Side-chain recognition between a helical minibinder and a DUF1499 protein

A phenylalanine on a strand of the target, between a leucine–methionine loop and an aspartate, was the landmark of this binding site. The target was a DUF1499 domain-containing protein from Alphaproteobacteria, and the binder was a 64-residue miniprotein. All structures and binding effects described here are computed estimates that experiments would need to confirm.

Target sequence: MDFKTFKLTRKPNQFLIAPEGHCQNATPHAAPKTYSVDAQKLEDTFADVALAEPRVTRKQADDGQREFVQRSALMRFPDTITFEAMDLGDGSSTFAIYSRSKVGHSDLGVNRKRIESWLKKLDAALT

Starting binder sequence: DRLEKYYKKFKKFARSLGVSDSTYEKAKSIMKSGYKNKDLSNEDVFFEYLNDFKRLIDFVAENQ

Predicted starting complex, target first:
């Protein structure tokens, strides 16, 4: 996906974290933190976190991105998560992440909760 | 008890989308059967149940 040009839908079933200026046609819900590792390490560590979660599978993604699908426990409704790490030029890195539901209008906050939970695990893995 | 409150709320929600009471009860039955061996007093399990049920209601409304 293209973080620069994509638009958020009107549905409250999505959550976006991205650096200022990274999204030209979408307003992020929150800003990312910075990590003391390069983008490759950040990206690989995030992928390990995501694939350790229940009902998560890898999806083919553009270069520099990782994409995953998590399906709900009973109905198997798919949510898609796209993660893009970027180097800051000093050995540190940051990210953009977008989590959204394919089915329904409202997600009762599941996309926000997923991102918050997975980022907490990412932080713990990079200690 | 809190589950019964959500059942009433979701039934009203389903009606507002044009879902028949018959279709709503069928969806509810599917959810109850799928979670019969799960502990709904666990908050994470309860959230998962409600989320999946709400999205099922949205799905049936969109495909009627």
């Amino acid at each position: 996906m293209d973080f620069k040009t994509f638009k958020l839908t009107r549905k409250p079933n999505q959550f976006l974290i991205a650096p200022e200026g990274h999204c030209q046609n979408a307003t992020p819900h929150a800003a990312p933190k910075t990590y003391s590792v390069d983008a490759q390490k950040l990206e690989d560590t995030f992928a390990d976190v995501a694939l350790a979660e229940p009902r998560v599978t890898r999806k083919q993604a553009d270069d520099g991105q990782r994409e995953f699908v998590q399906r709900s426990a009973l109905m198997r409704f798919p949510d898609t998560i796209t993660f893009e790490a970027m180097d800051l030029g000093d050995g540190s890195s940051t990210f953009a992440i977008y989590s959204r539901s394919k089915v329904g209008h409202s997600d009762l906050g599941v996309n926000r909760k997923r991102i918050e939970s997975w980022l907490k695990k990412l932080d713990a893995a990079l200690t | 008890d809190r589950l019964e409150k959500y059942y009433k709320k979701f039934k009203k929600f389903a009606r507002s989308l044009g879902v028949s009471d018959s279709t709503y009860e069928k969806a509810k039955s599917i959810m109850k059967s799928g979670y019969k061996n799960k502990d709904l007093s666990n908050e994470d399990v309860f959230f998962e149940y409600l989320n999946d049920f709400k999205r099922l209601i949205d799905f049936v409304a969109e495909n009627q």

The binder's third helix lay across that phenylalanine, Phe77, while its second helix touched the target's Leu74 and Met75. Each variant was made from, and compared with, the best design so far, called the incumbent. Replacements always refer to the binder.

Arg55→His altered a third-helix residue that lay against the target's Phe77, formed a salt bridge with Asp79 and hydrogen-bonded to Ser101. The predicted result was a large loss of binding relative to the incumbent. No reliable placement emerged, perhaps because histidine was too short to reach both polar partners.

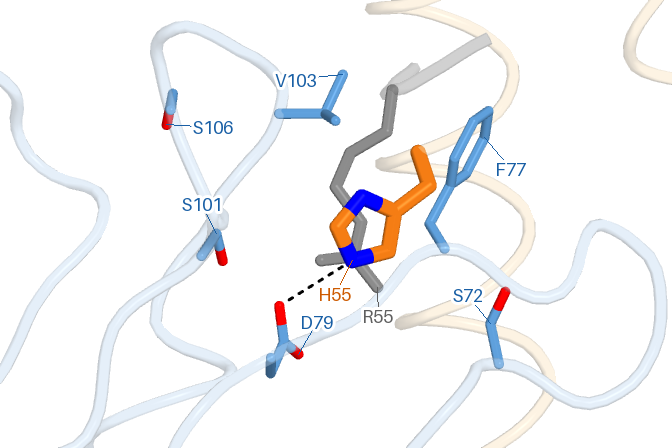
Arg55→His near target Phe77, Asp79 and Ser101, with the old side chain gray, the new one orange and target residues blue. Only one of the repeated predictions is pictured each time, with dashes for its possible hydrogen bonds; the description keeps to bonds found in a majority of the models.

Glu48→Asp, Leu50→Val, Lys54→Leu and Phe59→Met came together in the third helix. Glu48 had paired with the target's own Arg55 and touched Ala73, Leu50 had grazed Leu108, Lys54 had rested on Leu108, and Phe59 had covered Phe77 and Val103. All told, this variant was predicted to bind far more weakly. It had no dependable docked arrangement, and no single replacement could be blamed.

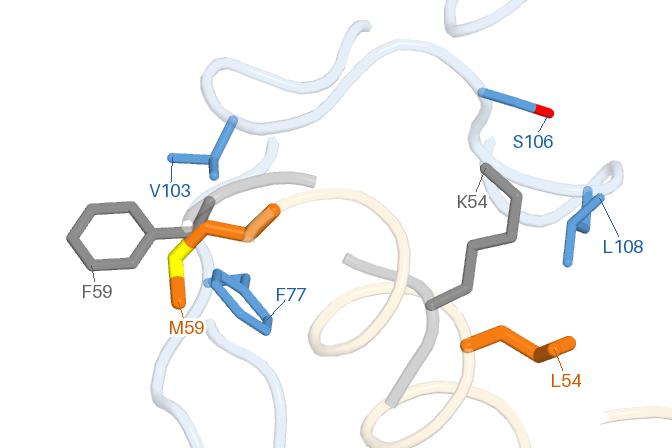
Phe59→Met and Lys54→Leu with target Phe77, Val103, Ser106 and Leu108.

Glu48→Ser removed the acid that paired with the target's Arg55 and touched Ala73. For predicted binding it was inconsequential, and the incumbent stayed. Serine only brushed Ala73, and binder Leu56 left Phe77. The salt bridge appeared dispensable, as solvent-exposed ion pairs often are.

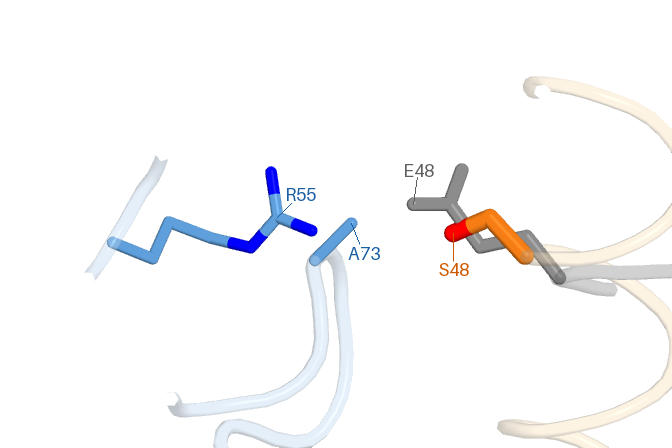
Glu48→Ser with target Arg55 and Ala73.

Met31→Leu and Lys54→Tyr changed a second-helix contact with the target's Leu74 and Met75 and a third-helix contact with Leu108. The modelled association was weaker than in the incumbent. Tyrosine reached Ser106 as well as Leu108, but leucine scarcely met its two partners. That looser packing may have outweighed the gain, although the effects were not separated.

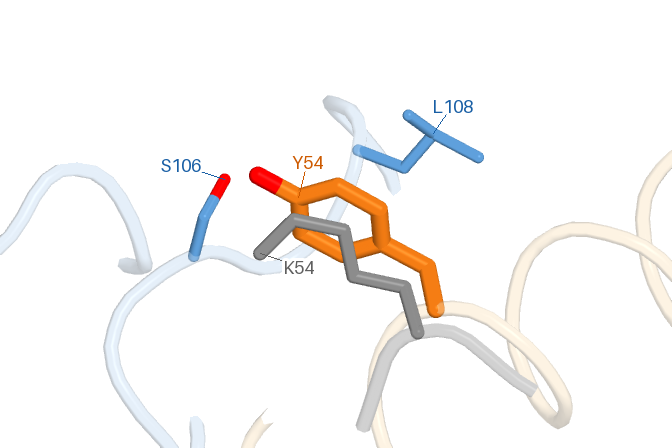
Lys54→Tyr with target Ser106 and Leu108.

Asn51→Gln lengthened a residue that hydrogen-bonded to the target's Asp107 backbone and touched Val110, while Leu56→Phe enlarged one resting on Met75 and Phe77. The complex was predicted to form less readily. Phenylalanine kept both partners, whereas glutamine lay against Leu108 and Val110 without the hydrogen bond, a possible but unisolated cause.

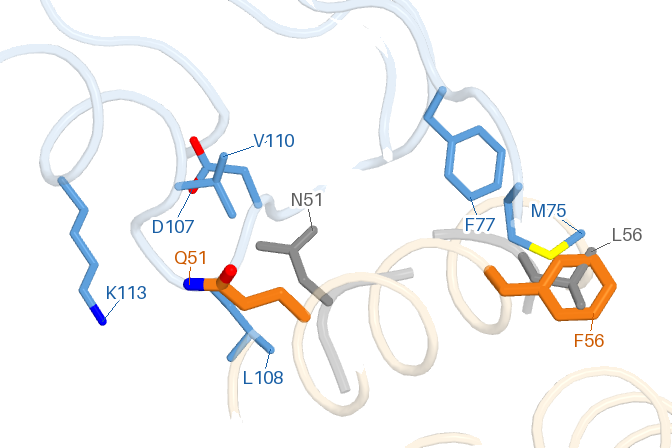
Asn51→Gln and Leu56→Phe with target Met75, Phe77, Asp107 and Val110.

Asp52→Leu replaced a carboxylate that touched the target's Met75 and hydrogen-bonded to Ser72 and the backbone of Leu74 and Met75. The computed result was a loss of binding. Leucine packed against Leu74, Met75 and Phe77, and binder Arg55 traded its Ser101 hydrogen bond for one to the Val103 backbone. Hydrophobic contact apparently could not compensate for leaving the loop's polar groups unpaired.

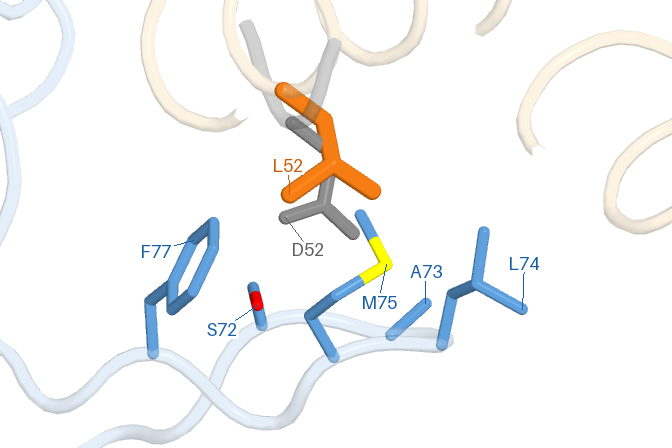
Asp52→Leu with target Ser72, Leu74, Met75 and Phe77.

Phe46→Arg changed a third-helix position with no persistent target contact. This variant was predicted to bind more strongly and became the incumbent. Arginine made no lasting contact either, so the interface offered no explanation.

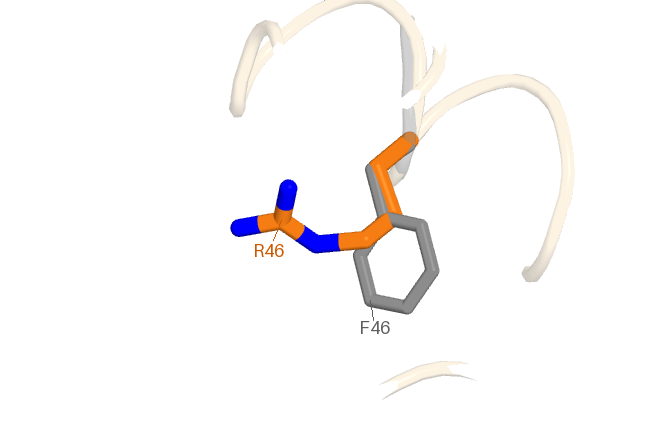
Phe46→Arg, with no target residue close enough to be drawn.

Asp52→Glu added a methylene to the acid that bonded to the target's Ser72 and the Leu74–Met75 backbone. It was beneficial for predicted binding and was carried forward. Glutamate preserved those hydrogen bonds and now packed against Ser72, Leu74 and Phe77 as well as Met75, although binder Met31 left Met75 and Glu48 left Ala73. The longer chain probably supplied packing while still satisfying the loop.

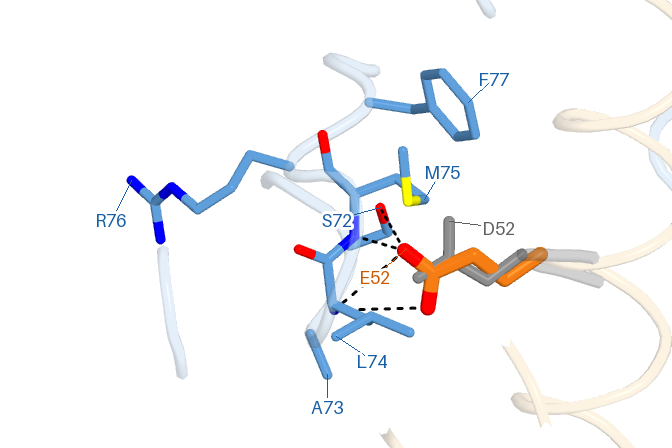
Asp52→Glu with target Ser72, Leu74, Met75 and Phe77.

Met31→Trp and Lys54→Phe put aromatic rings at positions touching the target's Leu74 and Leu108, respectively. The modelled association was much weaker than in the incumbent. Both contacts survived and phenylalanine added Ser106, but binder Arg55 lost its hydrogen bond to Ser101 and leaned on Asp107. The added bulk may have shifted the fit, though neither ring was tested alone.

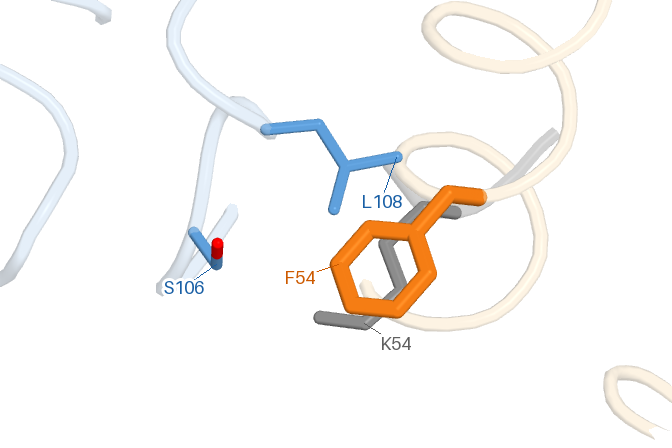
Lys54→Phe with target Ser106 and Leu108.

Arg55→Tyr removed the positive charge from the residue engaging the target's Phe77, Asp79 and Ser101. The complex was predicted to form about as readily, and arginine was kept. Tyrosine packed against all three and Asp107, and hydrogen-bonded to Asp79 and Ser101. Elsewhere, binder Lys54 gained a bond to Ser106, while Met31 lost Leu74 and Asn51 its Asp107 bond. Given the histidine result, reach and hydrogen bonding seemed more important than charge.

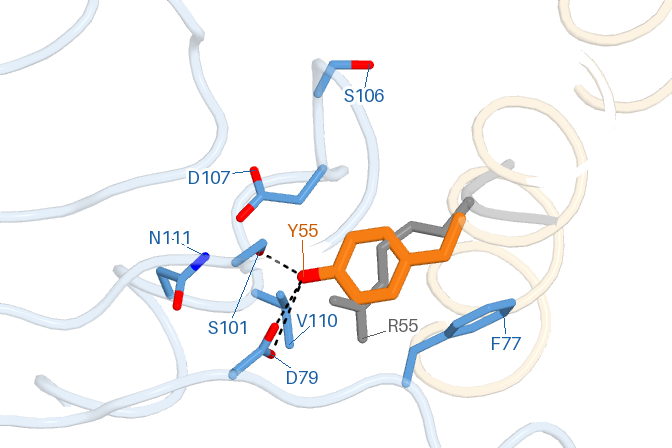
Arg55→Tyr with target Phe77, Asp79, Ser101 and Asp107.

Phe47→Leu shrank a third-helix residue spanning the target's Leu108, Val110 and Lys113. The computed result was approximate parity with the incumbent, which stayed. Leucine gave up Leu108 but held the other two, suggesting that a ring was not essential. Binder Met31 again left Leu74, and Asn51 touched Asp107 without hydrogen-bonding.

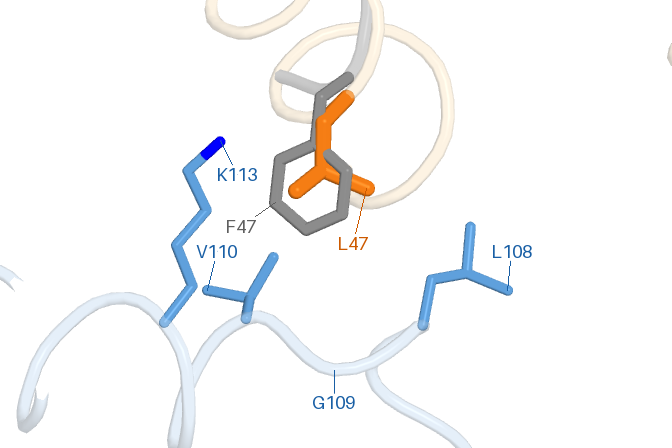
Phe47→Leu with target Leu108, Val110 and Lys113.

Glu52→Ser shortened the residue that bonded to the target's Ser72 and Leu74–Met75 backbone and touched Phe77. This variant was expected to bind far more weakly. It could not be placed with confidence, presumably because a small hydroxyl supplied neither the carboxylate's bonding network nor the packing that leucine had offered.

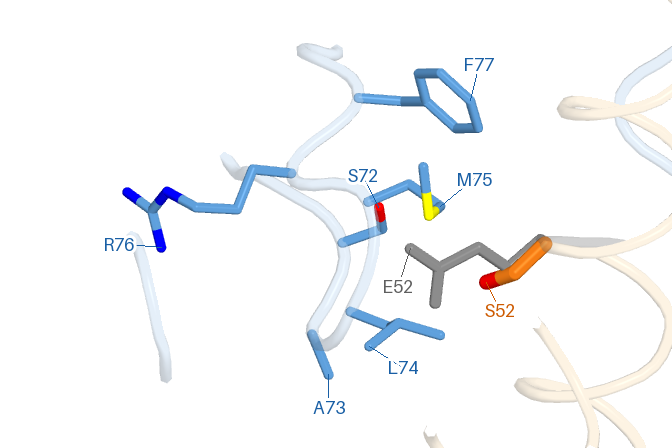
Glu52→Ser with target Ser72, Leu74, Met75 and Phe77.

Gly34→Phe added a ring where the second helix just grazed the target's Leu74. It was harmful to predicted binding. The ring met Ala73 and Leu74, and binder Glu52 gained a bond to the Ala73 backbone, but Met31 and Tyr35 both lost Leu74 and Asn51 lost its Asp107 bond. The ring seemed to displace existing packing.

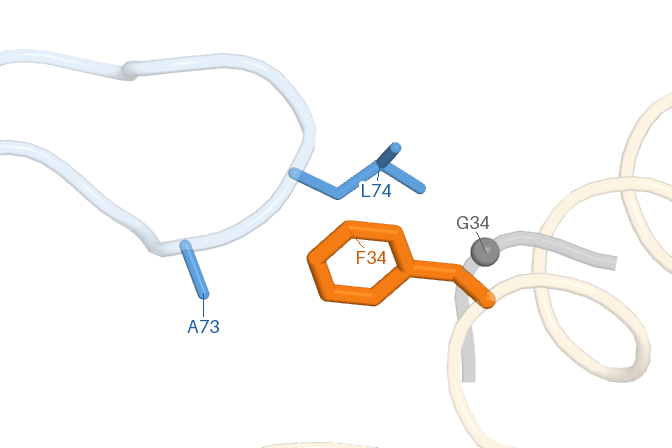
Gly34→Phe with target Ala73 and Leu74.

Asp58→Asn neutralized a third-helix residue that rested on the target's Gly104 and hydrogen-bonded to the His105 backbone. The modelled association was weaker than in the incumbent. Asparagine kept only Gly104, and binder Phe59 left Val103. A carboxylate was probably the better acceptor for this backbone.

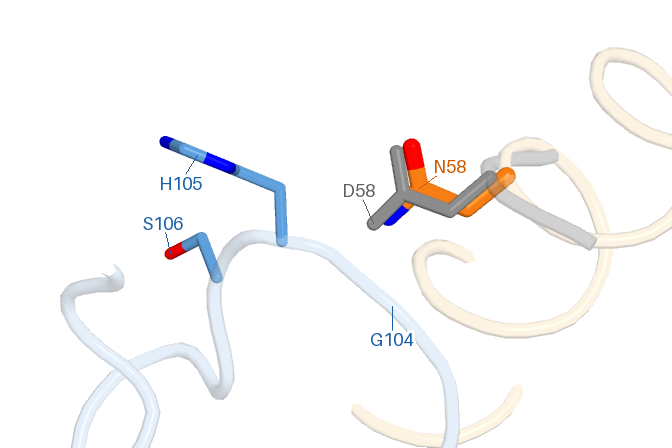
Asp58→Asn with target Gly104 and His105.

Phe10→Tyr, Lys54→Leu, Leu56→Phe and Phe59→Leu were combined. Phe10, in the first helix, had grazed the target's Leu108, Lys54 had rested on it, Leu56 had touched Met75 and Phe77, and Phe59 had covered Phe77 and Val103. The complex was predicted to form more readily, and all four were carried forward. Tyr10 stayed peripheral, Leu54 added Ser106, Phe56 kept both partners and Leu59 kept only Phe77, while Asn51 lost its Asp107 bond. Better hydrophobic fit was plausible, but no replacement could claim the credit, and Leu54 and Phe56 had each appeared in losing combinations.

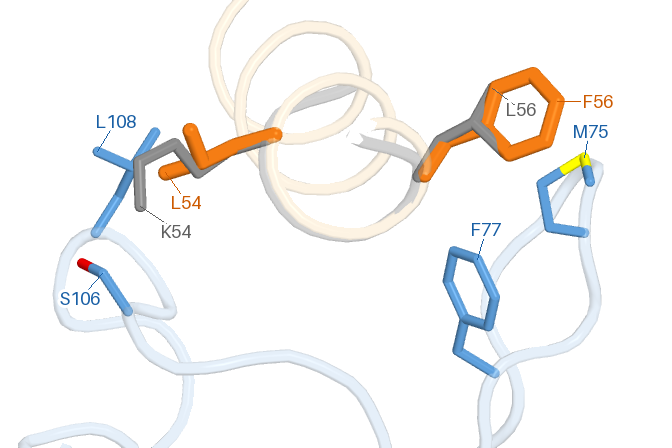
Leu56→Phe and Lys54→Leu with target Met75, Phe77, Ser106 and Leu108.

Phe47→Met put a flexible chain in place of the ring spanning the target's Leu108, Val110 and Lys113. The predicted result was a loss of binding, although binder Asn51 regained its Asp107 bond and Arg55 reached Val103. Methionine held only Leu108. Since the tolerated leucine had kept Val110 and Lys113, those helical residues were likely the more valuable partners.

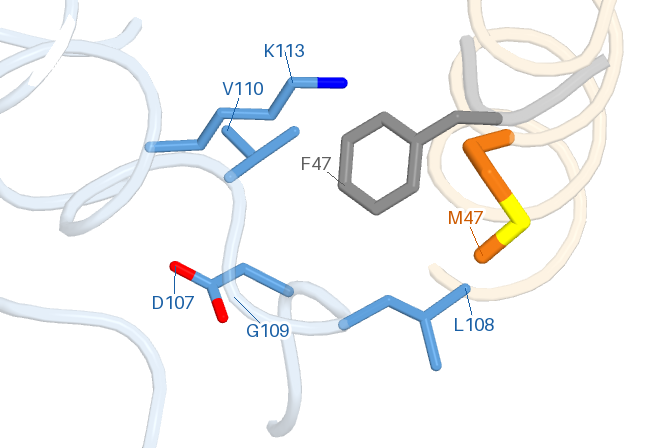
Phe47→Met with target Leu108, Val110 and Lys113.

Phe47→Leu, Leu54→Ser, Phe56→Leu and Leu59→Phe altered the residues covering the target's Leu108, Val110 and Lys113 (position 47), Ser106 and Leu108 (54), Met75 and Phe77 (56), and Phe77 (59). All told, the variant was predicted to bind far more weakly. Leu47 kept only Lys113, Ser54 bonded to the Ser106 backbone, Leu56 kept only Met75, and Phe59 had no stable contact. Binder Asp44 also lost a salt bridge to Lys113. The collective retreat from Phe77, Leu108 and Val110 probably explained the decline.

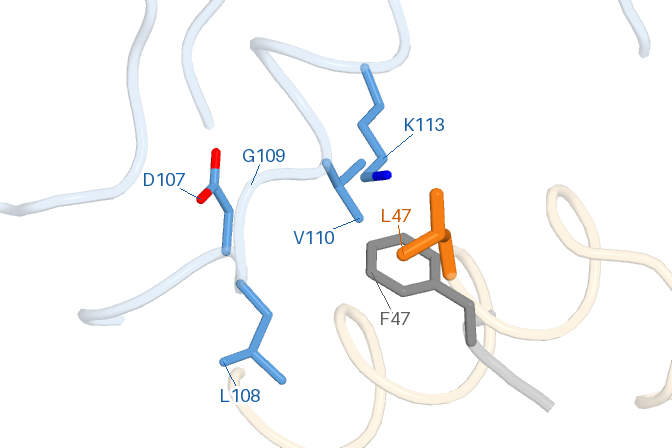
Phe47→Leu with target Leu108, Val110 and Lys113.

Phe13→Tyr in the first helix and Tyr49→Phe in the third changed residues without persistent target contacts. The pair was beneficial for predicted binding and was adopted. Tyr13 brushed the target's His105 and Phe49 remained uninvolved, while binder Asn51 recovered its Asp107 bond and Arg55 reached Gly104. An indirect adjustment of helix packing was possible, but neither replacement was isolated.

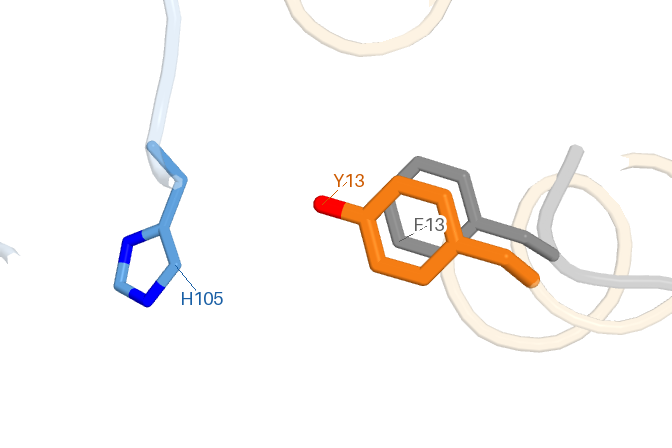
Phe13→Tyr with target His105.

Asp44→Lys, Glu52→Tyr, Arg55→Lys and Asp58→Pro came together in the third helix. Asp44 had grazed the target's Lys113, Glu52 had bonded to Ser72 and the Leu74–Met75 backbone, Arg55 to Asp79 and Ser101, and Asp58 to the His105 backbone. The modelled association was far weaker than in the incumbent. No trustworthy complex emerged. Three polar anchors had changed at once and proline tends to disrupt helices, so several causes were possible.

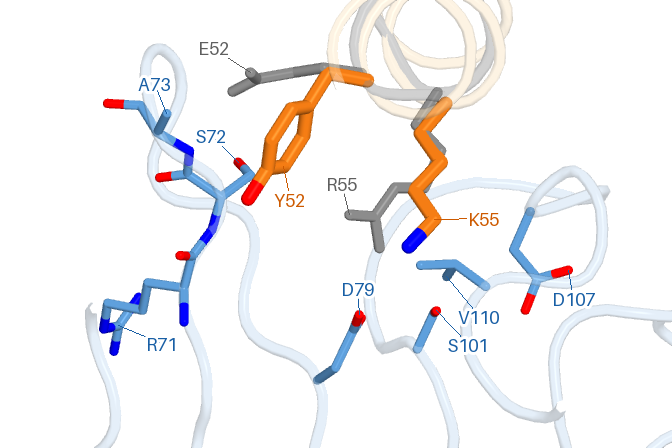
Arg55→Lys and Glu52→Tyr, laid onto the earlier design's pose, with target Ser72, Asp79 and Ser101.

The best design overall carried Phe10→Tyr, Phe13→Tyr, Phe46→Arg, Tyr49→Phe, Asp52→Glu, Lys54→Leu, Leu56→Phe and Phe59→Leu. It had a confidently modelled interface and was predicted to bind far better than the starting design.

Final binder sequence: DRLEKYYKKYKKYARSLGVSDSTYEKAKSIMKSGYKNKDLSNEDVRFEFLNEFLRFIDLVAENQ

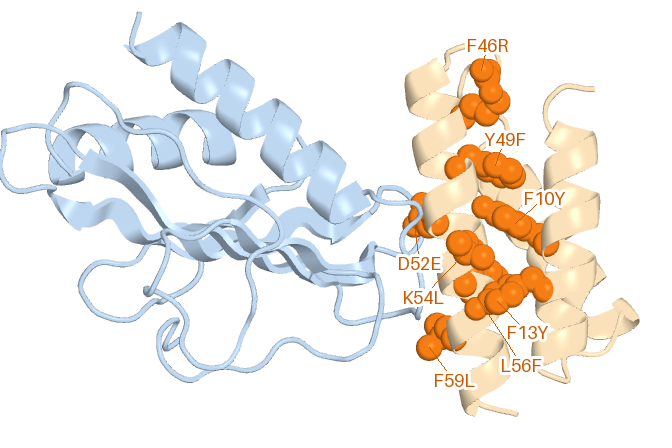
The whole final complex, with the target pale blue, the binder pale orange and side chains that differ from the start as orange spheres.

The predictions favored polar anchors set among hydrophobic contacts. Binder position 52 needed a carboxylate, preferably glutamate, for the target's Ser72 and Leu74–Met75 backbone. Position 55 needed a long hydrogen-bonding side chain, arginine or tyrosine, for Asp79 and Ser101, and position 58 did better with aspartate than asparagine at the His105 backbone. Phenylalanine or leucine at 47 suited Val110 and Lys113. Leu54 against Leu108, and Phe56 and Leu59 against Phe77, were favored as part of a group, while the salt bridge at 48 appeared optional. The predictions argued against short side chains at 55, serine or leucine at 52, methionine at 47, and a bulky ring at 34, where it came at the expense of the packing of Met31 and Tyr35 on the target's Leu74.